The target is an AraC-type arabinose-binding/dimerisation domain-containing protein from Candidatus Dependentiae.

Target sequence: MEYIKQLENDRVCVSYVKIMPYEDTGLHYDQYPHLVIALEGGTITRIESDGSKQQIEFPTGKTIFRPSETVEKMHTSVSKLPSTKEDGL

Starting minibinder: LSLSFIQIRFKEDEDFDEDTEIESVIITIIPSKDSKTLSIILTKKDKNGKKKKKEYELEMNLKKGKELLKRFRKAMKYIKKYNKNFSFKEIKQ

This is the structural model for those sequences.
Amino acid sequence: MEYIKQLENDRVCVSYVKIMPYEDTGLHYDQYPHLVIALEGGTITRIESDGSKQQIEFPTGKTIFRPSETVEKMHTSVSKLPSTKEDGL
Amino acid sequence: LSLSFIQIRFKEDEDFDEDTEIESVIITIIPSKDSKTLSIILTKKDKNGKKKKKEYELEMNLKKGKELLKRFRKAMKYIKKYNKNFSFKEIKQ
């Protein structure tokens, strides 16, 4: 996963994030309210701490605003590819 | 295919209650004419129709700031298409 802080001050941080296919974010929680804008879209699988999974569609140009989370919301997100890959023959 | 996005984290704790009194959020991103600063305006509307505005200003490093603006320009038309509560306003000179 590539993570680049592009602009930051004491009140706001603007970052660029890139996740390779099947790469995960590692275990974390989102401490701050945040907004996410898809540049290269896809599907994300969010894996909660209890093992439950949620698929999030995130098409190019979609913008999502999310509230802050507490530590009980520790999770991992995984980038997912379309199912029509070569090894699916 | 990789997945990529811009993330904006709001580090100041405003009274952001989890009870979902916020009905909608509008974010407006405005680079200055000289491209030395970036203004971010967050407008929150509660369920009663009341609006609260917060404004953030960041200095732009010439190299990283220009890269970020290119990313926003690439995505700008899709923001309006997918979500009318989000806007990107670039002032051209």

Every structure and outcome here comes from comparing computer predictions, and none is measured.

## Mutant 1: F10T/F16V

Binder F10 rests against target V12 and H34, and binder F16 against target P33 and F65. The mutant's predicted affinity is roughly maintained, so the starting design remains the incumbent, the best so far. T10 keeps only the backbone hydrogen bond to target P33, but binder R9, L42 and K44 gain contacts that may compensate for the lost rings.

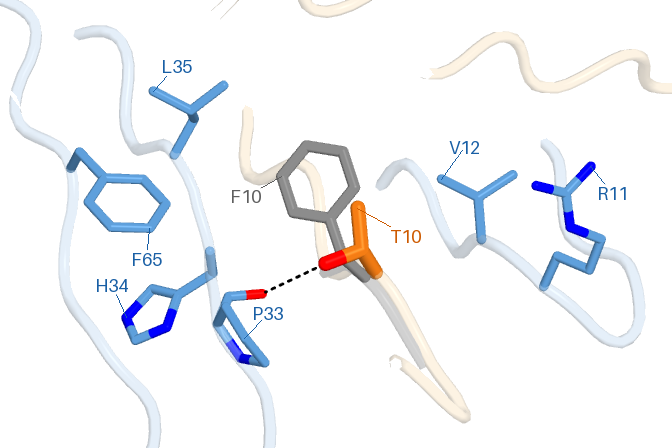
F10T, old side chain gray and new orange, with target residues including V12, P33 and H34 in blue. Here and below, any dashes link polar atoms that lie close in one sampled model; only those that persist from model to model count as bonds in the text.

## Mutant 2: I6F

Binder I6, in the first strand, touches target L39 and pairs its backbone with target I37. According to the prediction, I6F makes the binder worse at holding the target. F6 keeps both interactions and adds packing against target V14 and I37, so the contacts do not explain the loss.

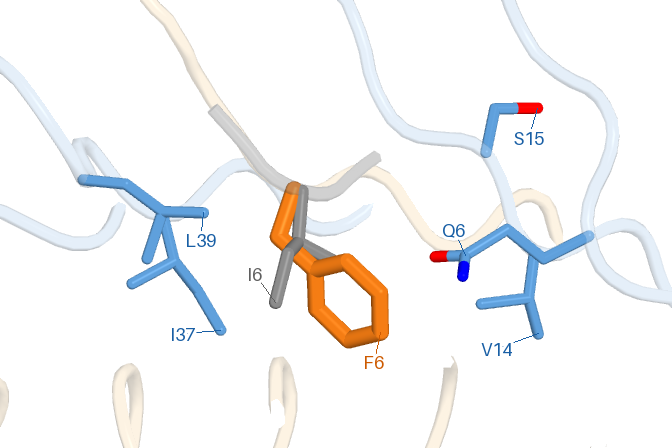
I6F with target V14, I37 and L39.

## Mutant 3: E55D

Binder E55, in the fourth strand, hydrogen-bonds through its backbone to target R11. Computed binding falls far below the incumbent's. D55 only grazes that arginine. Since the charge is unchanged, the shorter side chain may act by unsettling the local backbone.

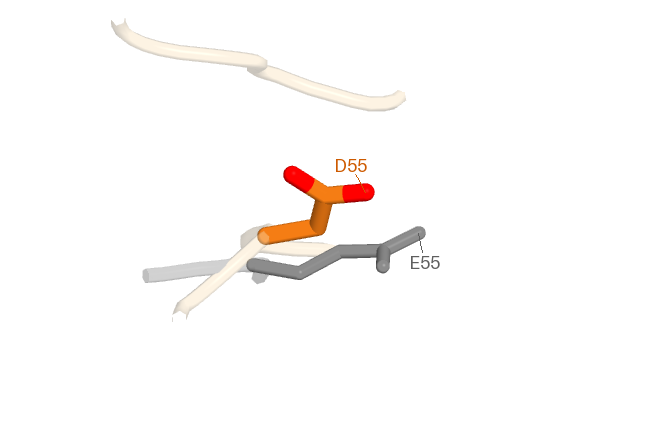
E55D, with no target residue near enough to draw.

## Mutant 4: L68F/R71M

In the binder's helix, L68 lies against target Q6, L7 and V14, and R71 against target Y16. The mutant's modelled binding is judged much worse. F68 retains only target V14, and M71 loses target Y16. The helix probably fits less snugly, though either mutation could be responsible.

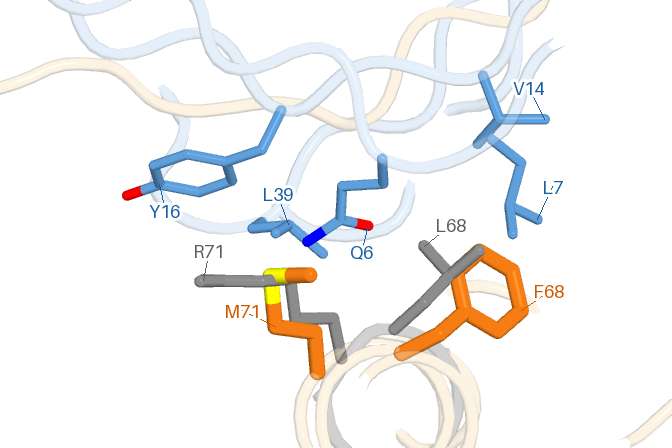
L68F/R71M with target Q6, L7, V14 and Y16.

## Mutant 5: L3V/E59P

Binder L3 pairs with target I19 and touches target G42 and I44, while binder E59 skims target L7. With both mutations applied, the predicted hold weakens sharply. V3 keeps the leucine's contacts and P59 stays peripheral. Proline lacks an amide hydrogen and may distort the fourth strand, but it is not tested alone.

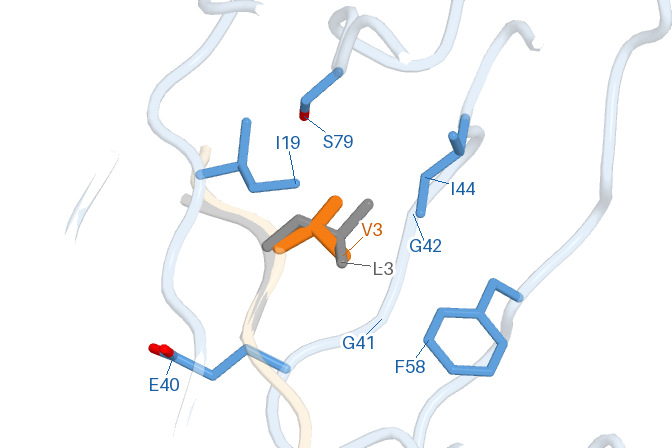
L3V with target I19, G42 and I44.

## Mutant 6: Q7R/F72K

Binder Q7 pairs its backbone with target S15, and binder F72 brushes target I37. With Q7R/F72K, the binder appears in the model to bind about as tightly, and the incumbent stays. R7 adds a salt bridge to target D30 and contact with H34, while K72 remains marginal. Lost packing by binder V25 and I27 may offset the gain.

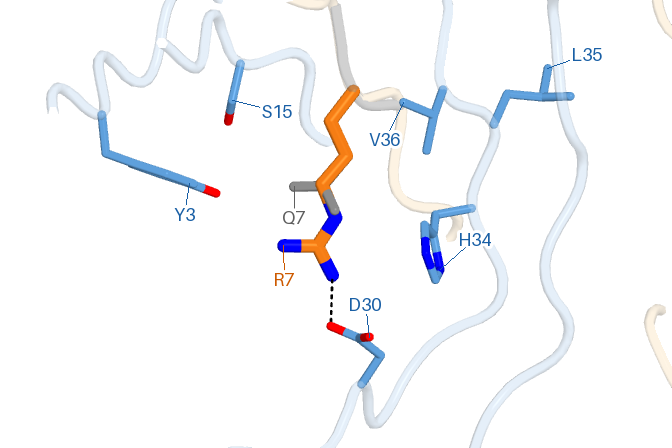
Q7R with target S15, D30 and H34.

## Mutant 7: I6Y

This mutation again replaces binder I6, beside target I37 and L39. Predicted affinity is essentially maintained, and the mutation is not kept. Y6 spreads over target V14, S15 and Y16 and hydrogen-bonds to target Q6. That bond, which phenylalanine's side chain cannot make, may offset a cost of fitting a ring here.

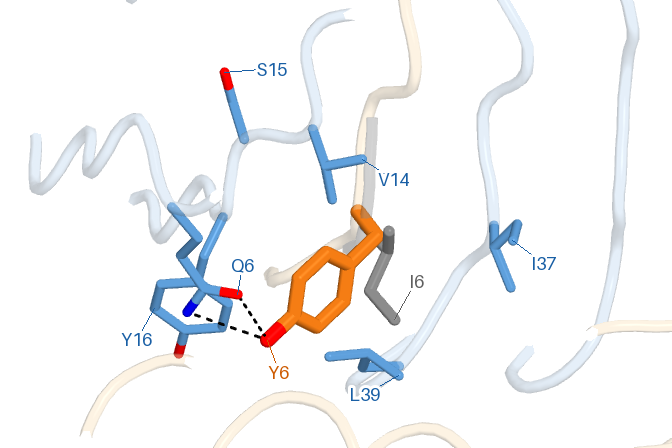
I6Y with target Q6, V14, Y16 and L39.

## Mutant 8: V25T/Y56T

Binder V25, in the second strand, touches target F65, and binder Y56, in the fourth, lies against target R11 and V12. The prediction makes this mutant far worse at holding the target, with no reliable bound arrangement. Both threonines offer less hydrophobic surface, and either could be the cause.

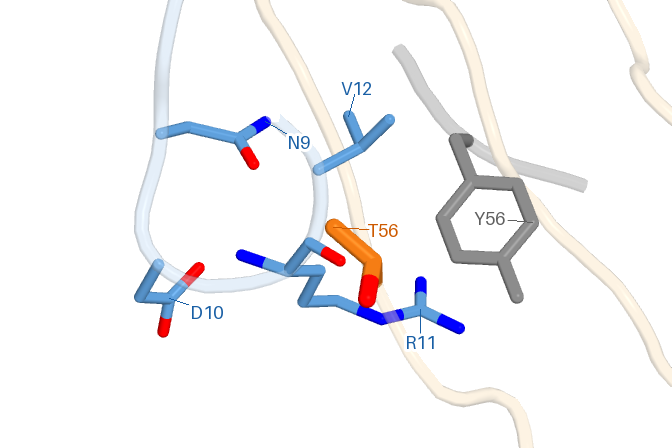
Y56T laid onto the incumbent's pose, with target R11 and V12.

## Mutant 9: I40A/N83Q

Binder I40 sits at the fringe of target V12 and V14, and binder N83 at the fringe of target T63. Computed binding is about level with the incumbent's, so neither mutation is kept. A40 loses touch, while the longer Q83 hydrogen-bonds to the backbone of target T63. The effects may be small or may cancel.

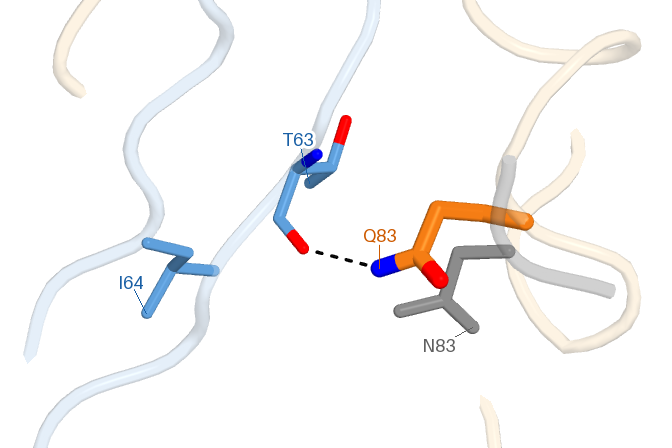
N83Q with target T63 and I64.

## Mutant 10: F5Y

Binder F5 pairs with target V17 and sets its ring against target V17, V36 and F58. The mutant's predicted binding is judged better, and it becomes the incumbent. Y5 keeps the same partners, with no new hydrogen bond. A subtle reseating may help, since binder L3 now reaches target F58 and binder I6 reaches target Y16.

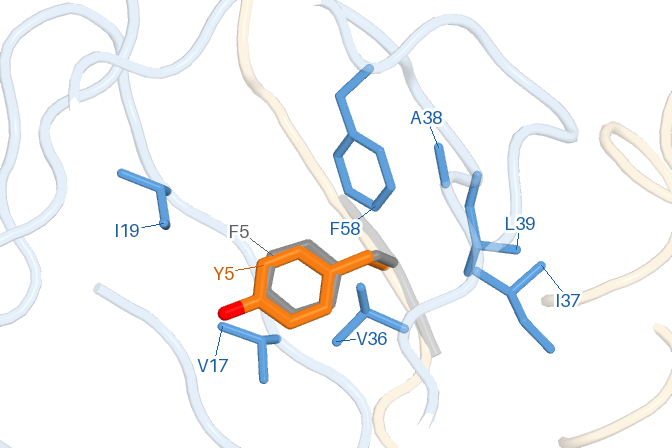
F5Y with target V17, V36 and F58.

## Mutant 11: Y82N

Binder Y82, in the helix, covers target P59, G61 and K62. When Y82N is applied, contact with the target is expected to weaken. N82 trades that packing for a hydrogen bond to the backbone of target T60, apparently a poor substitute for a broad ring.

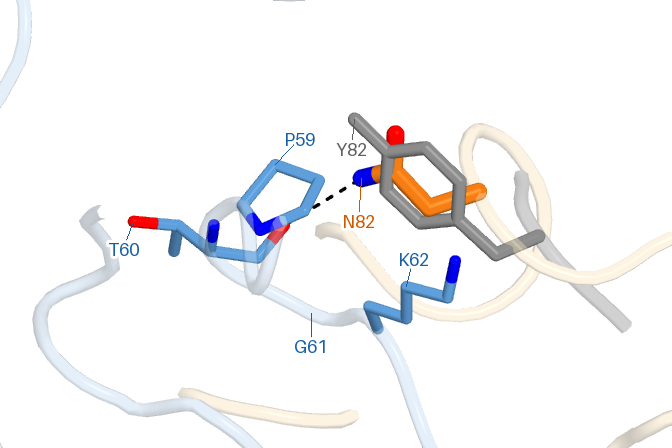
Y82N with target P59, T60, G61 and K62.

## Mutant 12: K11E/F86L

Binder K11, in a loop, forms a salt bridge with target E8 and a hydrogen bond to the backbone of target N9. Binder F86 touches target T63. The modelled mutant appears to bind less tightly. E11 loses both polar links, and L86 moves to target I37. An acid near target E8 and D10 is a plausible cause, though F86L may contribute.

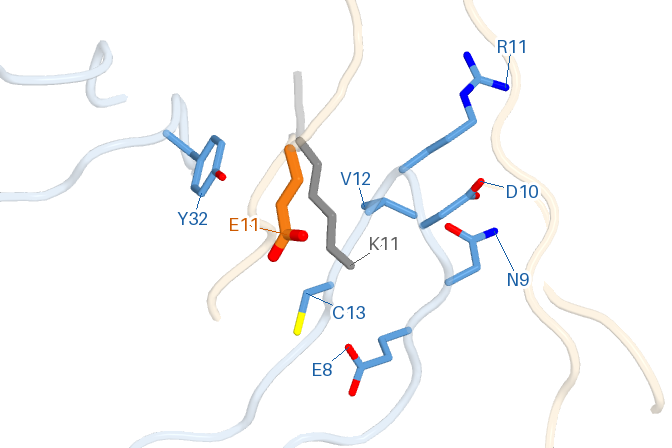
K11E with target E8, N9, D10 and R11.

## Mutant 13: E12Q/Y56G

Binder E12 makes only glancing contact with target Y32, while binder Y56 leans on target R11 and V12. Predicted affinity decreases steeply, and no dependable complex emerges. Glycine removes the ring and tends to loosen strands, making it the likelier cause, although it is not isolated.

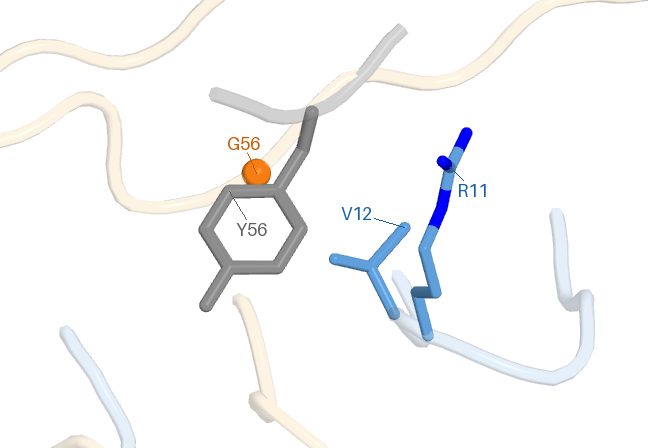
Y56G with target R11 and V12.

## Mutant 14: E55I

This mutation puts a branched hydrophobe at binder E55, whose backbone bonds to target R11. According to the prediction, the binder becomes far worse at holding the target. It shifts position, and I55 meets target F65 instead. Both replacements tried here lose the bond to the arginine, suggesting that glutamate helps keep this strand in place.

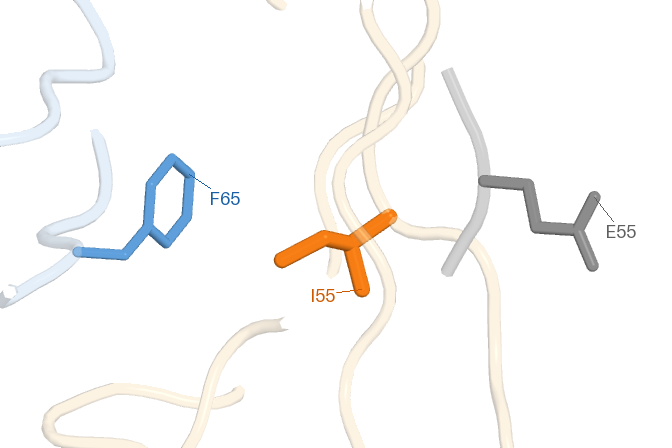
E55I with target F65, the old binder laid onto the new pose.

## Mutant 15: I6F/F10W

Binder I6 now touches target Y16 and L39, and binder F10 touches target V12, H34 and L35. Computed binding lands far below the incumbent's, without a trustworthy placement. I6F was already unfavorable alone, and a second enlarged side chain may crowd the strand pairing.

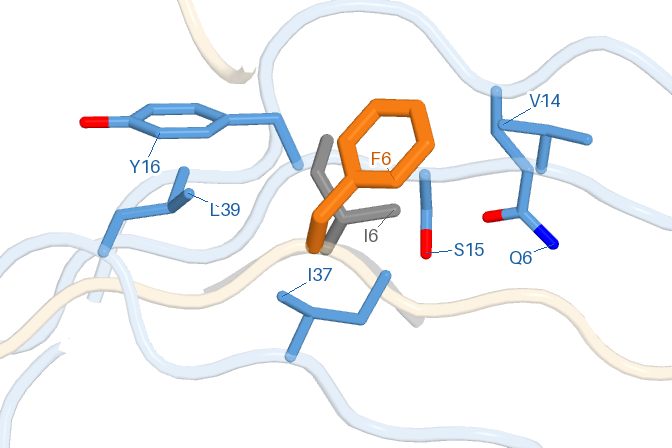
I6F with target V14, Y16, I37 and L39.

## Mutant 16: Y56L

Here binder Y56, against target R11 and V12, is changed alone. Predicted binding is judged much worse, and the model cannot settle on a pose. Hydrophobicity alone thus seems insufficient. Tyrosine's flat ring may be needed to lie along the arginine or to support the binder's own fold.

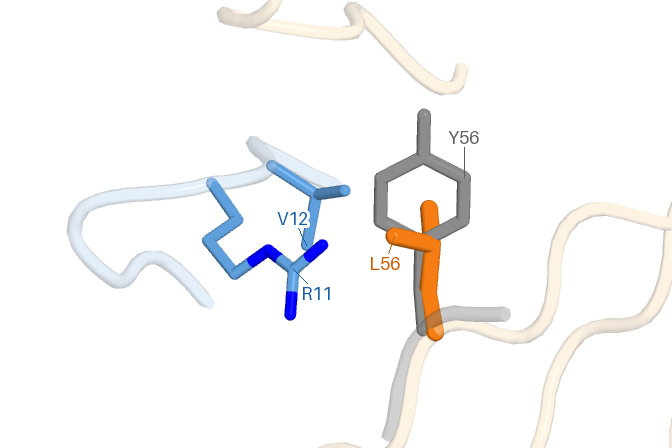
Y56L with target R11 and V12.

## Mutant 17: R9D/T37I

Binder R9 pairs with target C13, touches target Y32 and hydrogen-bonds to target Y3. Binder T37, in the third strand, has no lasting target contact. The predicted hold strengthens, and this mutant, which retains F5Y, becomes the incumbent.

D9 keeps target C13 and Y32, loses Y3 and sits near the like-charged D30. I37 of the binder stays off the interface, while binder S2 and Q7 gain hydrogen bonds to target E40 and D30, respectively. Removing a positive charge near target K5 may help, as may isoleucine's preference for strands, but neither mutation is isolated.

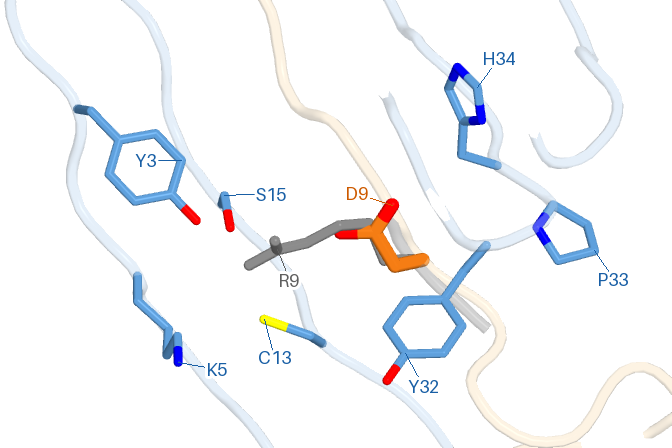
R9D with target Y3, K5, C13 and Y32.

## Mutant 18: E57D/N83S

Binder E57 hydrogen-bonds through its backbone to target N9, while binder N83 has no consistent partner. The modelled mutant appears to bind less tightly. D57 keeps its bond, and S83 adds hydrogen bonds to target G61 and T63. Losses elsewhere, including the bond from binder S2 to target E40, may outweigh them.

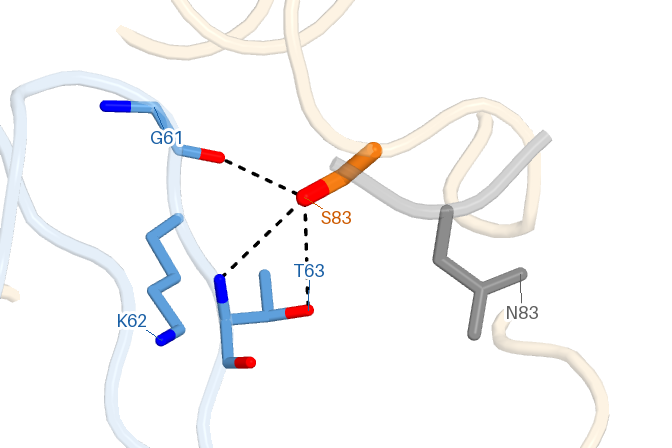
N83S with target G61, K62 and T63.

## The final design

The best design is mutant 17, carrying F5Y/R9D/T37I. It has a confidently modelled interface and is predicted to bind far better than the start.

Final sequence: LSLSYIQIDFKEDEDFDEDTEIESVIITIIPSKDSKILSIILTKKDKNGKKKKKEYELEMNLKKGKELLKRFRKAMKYIKKYNKNFSFKEIKQ

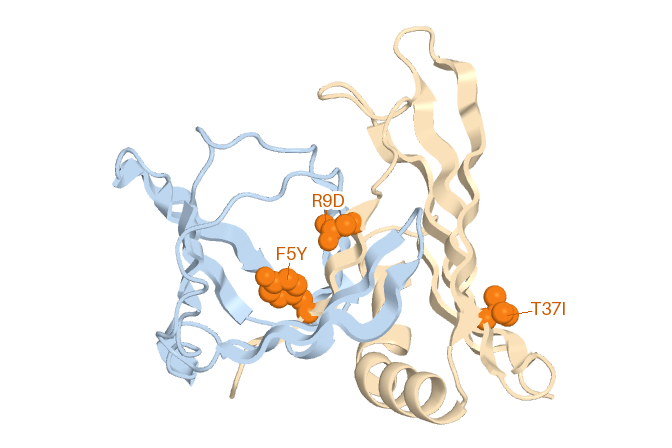
The final complex, target pale blue and binder pale orange, with F5Y/R9D/T37I as orange spheres.

## What the target wants

The predictions favor a binder whose first strand, residues 3 to 10, pairs with target strands on both sides, along C13 to I19 and P33 to E40. On that strand they favor tyrosine at 5, against target V17, V36 and F58, and isoleucine at 6, where tyrosine is tolerated but phenylalanine is not. Aspartate at 9 is favored together with isoleucine at 37.

The binder's fourth strand appears especially sensitive, preferring glutamate at 55 and tyrosine at 56, by target R11 and V12. The models also favor a ring at binder 82, over target P59 to K62. Less certainly, they favor lysine at binder 11, facing target E8, and the helix's original L68 and R71.

They argue against removing the rings at binder 56 or 82, enlarging 6 and 10 together and, tentatively, placing proline at 59. Added hydrogen bonds at the margin, as at binder 83, bring no predicted gain in the combinations tried.